# Binding a DUF4139 domain-containing protein from Chloroflexota

Target sequence: MGDKRRIHYGYKIEIENLRDTPQTIFVRDHIPVPRDEQIKVKLEASEPKPSEQSNLNQLEWKMTINANSKQTIKYEFSVEHPRVMDVVGLP

Starting minibinder: MKLRLLLPGRPPGAGSAEVEVDGKIVLIYNGDMVFVRDKNGNLLFQIKAVGVAMEYEPSDDPEEERRFEEEFEREFERAFEEVLRQ

In silico complex, binder last:
């Protein structure tokens, strides 16, 4: 058993535009901000790529979804920390 | 190394998102289906979301890391397909 723990998260959002015209939307989410230098947080993947990622780990996707169509956002991130460290607030 | 489905509700720090449409903000929780309507009740959008997590020990062995990633992706897609079936 190693001295580190890693938790890999995945989140997928499917948005269906039920209108007869294309619609522009903004989807916003965030990933944890490490409060200790031993905690490492990394955005591992995102499809589509975020339009913006702030230094506070806020993510934004600006999207146009065609009429009567679906769009999917899939993103993954990881949190790694020392196993002995009690990290609160993770899902 | 089991994948777990993140429970419904607004998890801290991850998996809860905002969707902005026409200046209106809608919150999305894991495992929920959200319907966005205009002032007259017309349905504009349908939104579904799922989140999953897998805990493991990091490894310096690239083969072990690749196996974790493959297992995660397989189980993540399975979880999402189950949510869409509803």
């Amino acid at each position: 058993m190693g001295d580190k723990r890693r938790i890999h998260y995945g989140y997928k959002i499917e948005i269906e535009n039920l209108r007869d015209t294309p619609q522009t939307i903004f989807v916003r989410d965030h990933i944890p901000v490490p409060r200790d230098e031993q905690i490492k947080v990394k955005l591992e993947a995102s499809e589509p790529k975020p339009s913006e990622q702030s230094n506070l780990n806020q993510l934004e996707w600006k999207m146009t979804i065609n009429a009567n169509s679906k769009q999917t956002i899939k993103y993954e991130f990881s949190v790694e920390h020392p196993r002995v460290m009690d990290v609160v607030g993770l899902p | 190394m089991k994948l777990r489905l993140l429970l419904p509700g607004r998890p801290p720090g991850a998996g809860s998102a905002e969707v902005e449409v026409d200046g209106k903000i809608v919150l999305i929780y894991n495992g929920d289906m959200v319907f966005v309507r205009d002032k007259n009740g017309n349905l504009l959008f349908q939104i579904k979301a799922v989140g999953v997590a897998m805990e493991y020990e990091p490894s310096d062995d690239p083969e072990e890391e690749r196996r974790f990633e493959e297992e995660f992706e397989r189980e993540f897609e399975r979880a999402f397909e189950e949510v869409l079936r509803q």

Every structure and binding outcome here comes from computation, not measurement.

## The binder's helix, pairing strand and loops

Q: Does changing binder glutamate 69 to arginine make association less stable?

A: No, predicted stability is about the same. This helix position gains a contact with target His8, to no evident benefit.

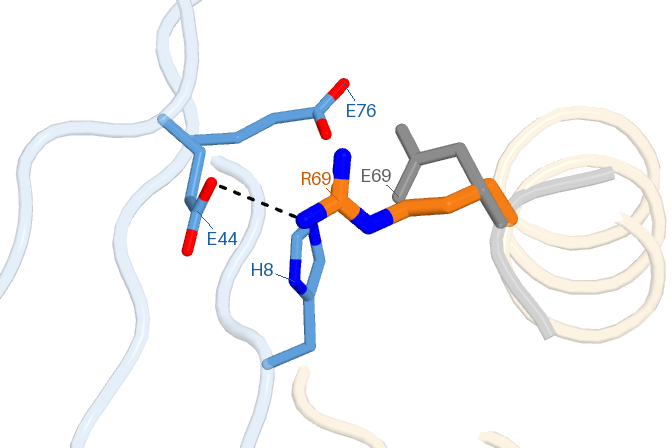
Glutamate 69 to arginine near target His8, Glu44 and Glu76, with the old side chain gray, the new one orange and target residues blue. Dashes in these pictures mark polar contacts in a single prediction; a bond that most other predictions lack is treated as absent in the text.

Q: Statement: methionine 54 to leucine would impair recognition. True?

A: Not true; predicted recognition stays steady. Both residues pair with target His8 through backbone hydrogen bonds, which need no particular side chain.

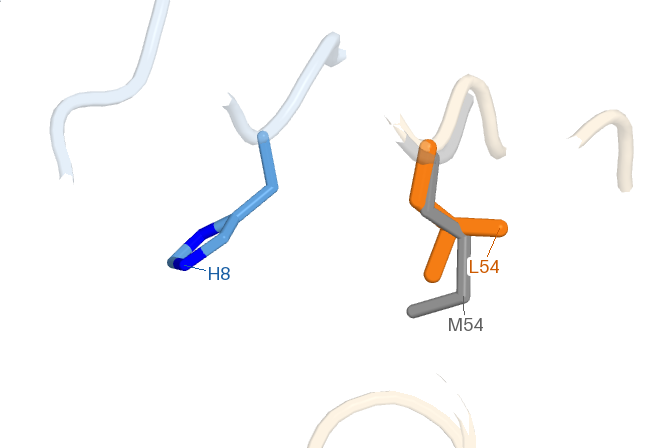
Methionine 54 to leucine beside target His8.

Q: What do glycine 13 to methionine, leucine 44 to glutamine and phenylalanine 76 to tyrosine do to binding?

A: Nothing notable in the prediction. Met13 only grazes the target. Gln44 adds hydrogen bonding to target Arg19, and Tyr76 to the backbone of target Tyr11 and Lys12. These bonds may merely replace bonds to water.

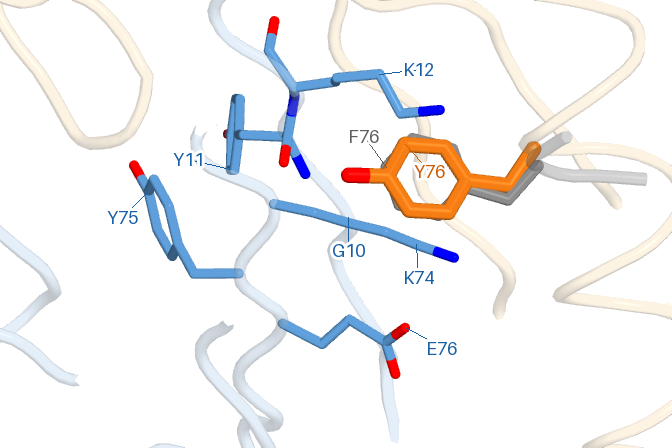
Phenylalanine 76 to tyrosine near target Gly10, Tyr11, Lys12 and Lys74.

Q: Does leucine 6 to alanine destabilize association?

A: No, modelled stability is similar. The shortened loop residue lets go of target Pro91, as does binder Arg4, suggesting that this attachment is dispensable.

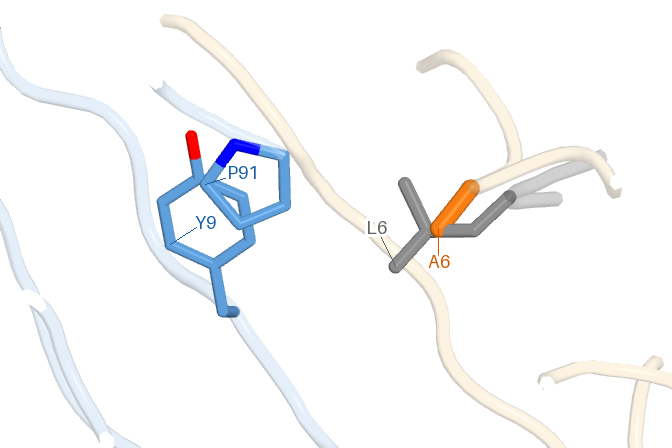
Leucine 6 to alanine near target Tyr9 and Pro91.

## Along the target's strands

Q: Statement: isoleucine 28 to leucine, valine 52 to leucine and phenylalanine 76 to leucine would impair recognition. True?

A: Not true; recognition is predicted to improve, and this mutant becomes the baseline. Leu28 newly reaches target Ile13, a hydrophobic match. Leu52 keeps its backbone pairing with target Gly10 but loses the packing there. In the helix, Leu76 retains target Gly10 and Lys74 while releasing Tyr11 and Lys12. The fit may be better, but no single replacement can take the credit.

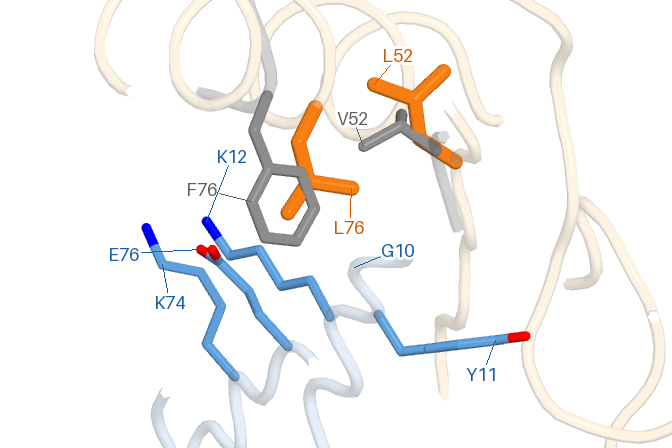
Phenylalanine 76 to leucine and valine 52 to leucine near target Gly10, Tyr11, Lys12 and Lys74.

Q: What do arginine 10 to tyrosine, isoleucine 47 to tyrosine and phenylalanine 72 to tyrosine do to binding?

A: They weaken predicted binding. Tyr10 makes no lasting contact, and Tyr47 still rests against target Ile15. Tyr72 hydrogen-bonds to the backbone of target Gly10 but loses target Tyr9 and Glu76. Its hydroxyl may shift the ring unfavorably, though the other replacements could be responsible.

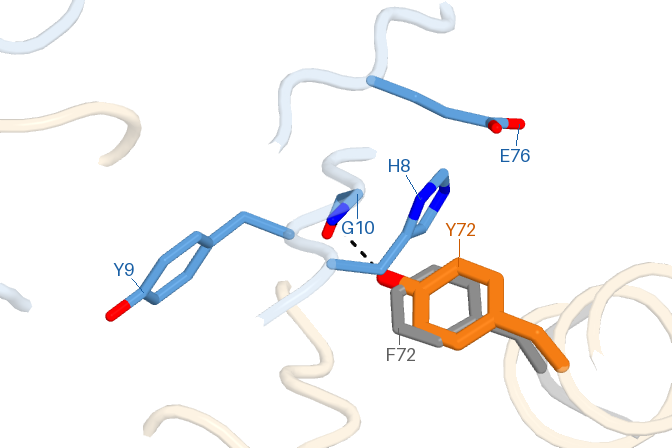
Phenylalanine 72 to tyrosine near target His8, Tyr9, Gly10 and Glu76.

Q: Does glutamine 46 to glutamate make association less stable?

A: No, computed stability changes little. Backbone pairing with target Glu16 survives, and a new contact with target Leu18 may offset having like charges side by side.

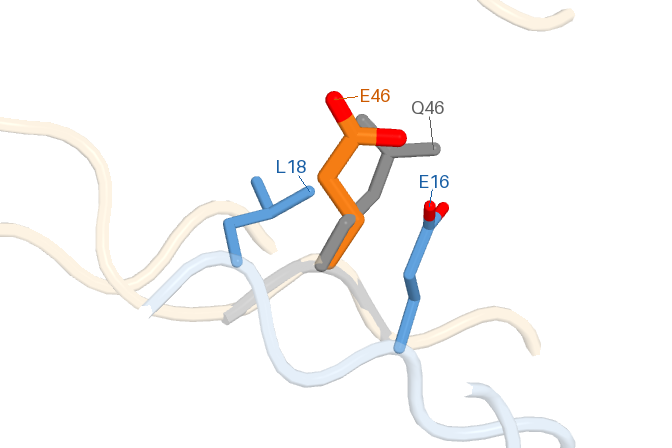
Glutamine 46 to glutamate beside target Glu16 and Leu18.

Q: Statement: glutamate 55 to tyrosine, phenylalanine 72 to tyrosine and glutamate 77 to glutamine would impair recognition. True?

A: True, predicted recognition is severely impaired. Tyr55 forfeits the salt bridge to target Arg5. Gln77 trades salt bridges with target Lys12 and Lys74 for hydrogen bonding to Lys12. Tyr72 again bonds to target Gly10 and loses target Glu76. Removing acids that face basic residues plausibly hurts, but their effect cannot be separated from that of Tyr72.

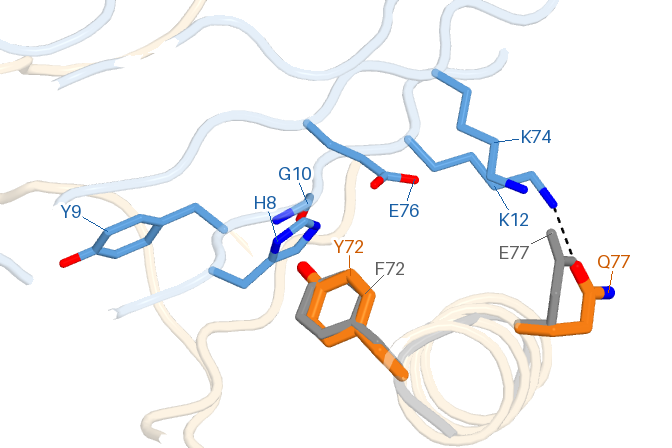
Phenylalanine 72 to tyrosine and glutamate 77 to glutamine near target Gly10, Lys12, Lys74 and Glu76.

## The pairing strand and its flanks

Q: What does glutamate 57 to leucine do to binding?

A: Predicted binding holds steady. This loop residue still touches target Arg83 but loses the salt bridge, which therefore seems optional.

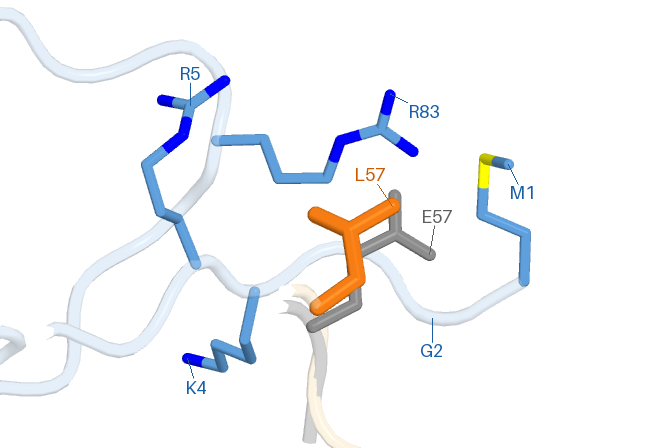
Glutamate 57 to leucine near target Arg5 and Arg83.

Q: Does methionine 54 to asparagine destabilize association?

A: No, expected stability is about the same. Like leucine earlier, polar asparagine preserves backbone pairing with target His8.

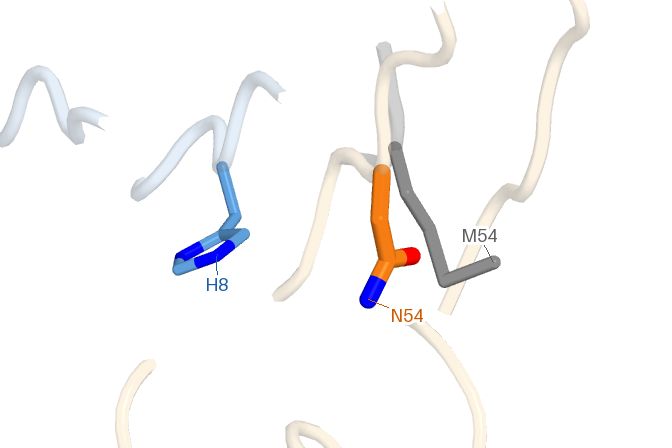
Methionine 54 to asparagine beside target His8.

Q: Statement: alanine 53 to tyrosine, glutamate 77 to aspartate and arginine 85 to phenylalanine would impair recognition. True?

A: Not true; modelled recognition stays steady. Tyr53 reaches target Ile7 as well as Tyr9, while position 85 stays clear of the target. Asp77 still bridges to target Lys12 and Lys74, suggesting that charge matters more than length here.

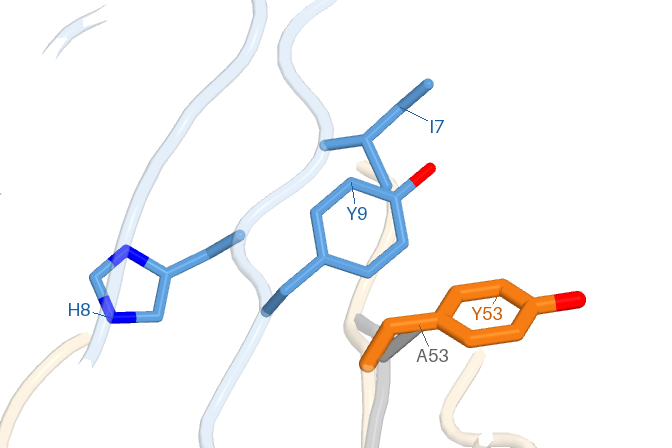
Alanine 53 to tyrosine near target Ile7, His8 and Tyr9.

Q: What do leucine 43 to aspartate, glutamine 46 to glutamate and phenylalanine 68 to alanine do to binding?

A: Nothing notable is predicted. Asp43 only brushes target Leu18, Glu46 stays paired with target Glu16, and Ala68 loses target His8. The lost packing appears expendable.

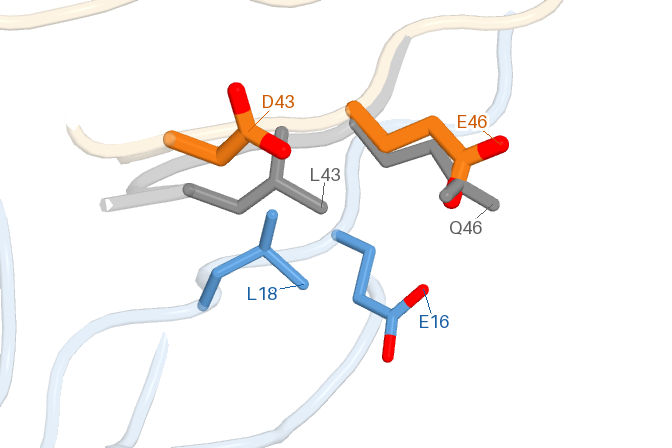
Glutamine 46 to glutamate and leucine 43 to aspartate near target Glu16 and Leu18.

Q: Does valine 50 to glutamate make association less stable?

A: No, predicted stability is similar. Backbone pairing with target Lys12 persists, and the new acid forms no salt bridge with it.

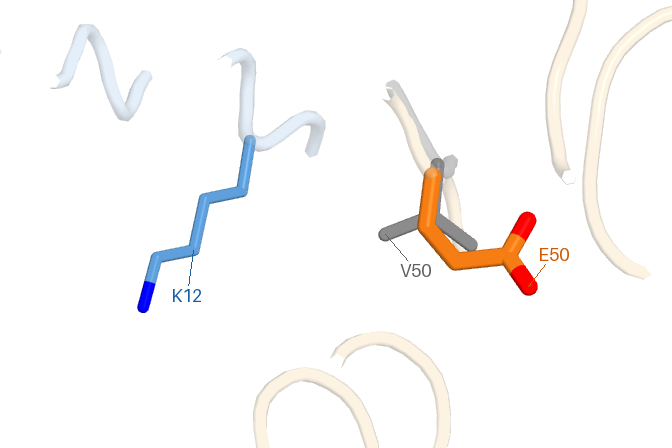
Valine 50 to glutamate beside target Lys12.

## Around target Glu14 and Arg28

Q: Statement: lysine 48 to leucine, leucine 76 to lysine and phenylalanine 80 to lysine would impair recognition. True?

A: True, the prediction worsens. Leu48 adds packing against target Glu14. Lys76 exchanges contacts with target Gly10 and Lys74 for a salt bridge to target Glu76. Lys80 bridges to target Glu14 but sits near the like charge of target Lys12. The new bridges may not repay the loss of hydrophobic helix surface.

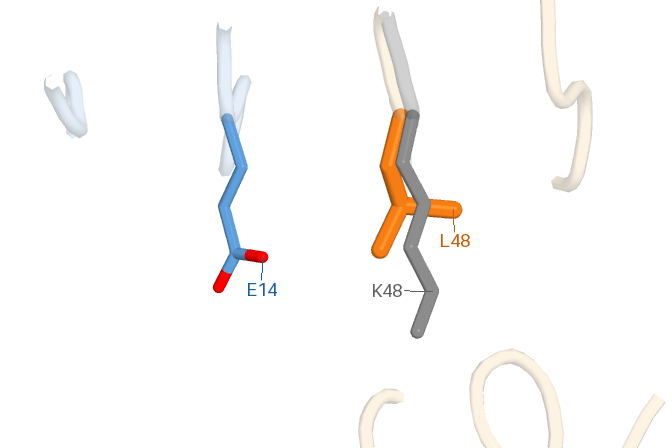
Lysine 48 to leucine beside target Glu14.

Q: What do glutamate 18 to tryptophan, tyrosine 56 to isoleucine and phenylalanine 80 to leucine do to binding?

A: They weaken computed binding. Trp18 keeps the same kinds of contact with target Arg28, though without the complementary charge. Ile56 loses the side-chain hydrogen bond to target Arg6, and Leu80 no longer reaches target Glu14. Any of these could contribute.

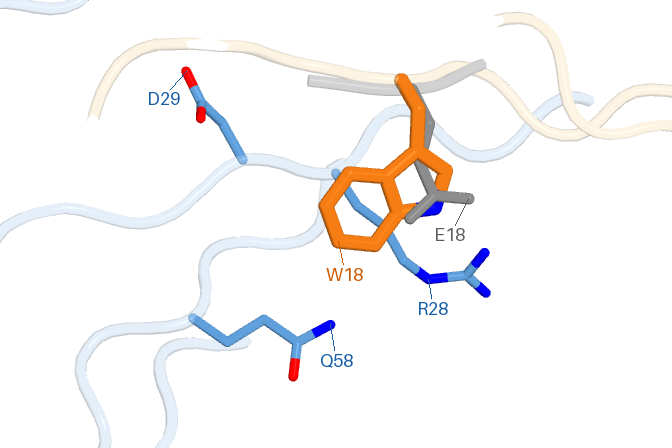
Glutamate 18 to tryptophan near target Arg28 and Asp29.

Q: Does lysine 48 to proline destabilize association?

A: No, association is predicted to become more stable, making this mutant the baseline. Proline has no backbone NH, but its carbonyl can sustain the pairing with target Glu14, and its ring now rests against that residue. Binder Phe45 also gains target Ile15, and Gln46 gains target Leu18. Leu48 touched Glu14 too, in a mutant with other replacements, so proline's benefit could come from either packing or backbone stiffening.

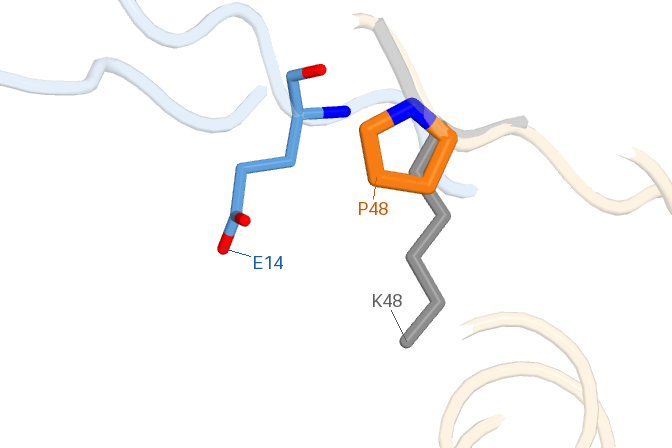
Lysine 48 to proline beside target Glu14.

## What this target wants

The best design overall carries Leu28, Pro48, Leu52 and Leu76: MKLRLLLPGRPPGAGSAEVEVDGKIVLLYNGDMVFVRDKNGNLLFQIPAVGLAMEYEPSDDPEEERRFEEEFERELERAFEEVLRQ

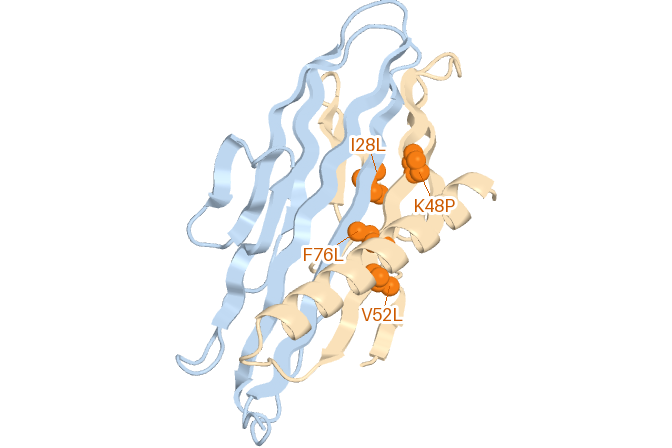
The final complex, with the target pale blue, the binder pale orange and side chains that differ from the start as orange spheres.

The predictions favor extended backbone pairing: binder residues 44 to 56 run along target Leu18 to Arg6, and binder Glu18 and Glu20 pair with target Arg28 and Phe26. Binder positions 46, 50 and 54 tolerate the side chains tried, while 48 benefits from proline.

The best model has hydrophobic binder Leu28, Phe45 and Ile47 against target Ile13 and Ile15, with Leu52 in the pairing strand and Phe72, Leu76 and Phe80 covering the target from His8 to Glu14. It keeps binder Tyr56 at target Arg6, and acids at binder 55 and 77 facing target Arg5, Lys12 and Lys74.

The predictions discourage neutralizing those acids, placing tyrosine at binder 72 or lysine at 76 and 80, and shrinking Tyr56 or Phe80. Each warning is tentative, because these replacements were only tried in combination with others.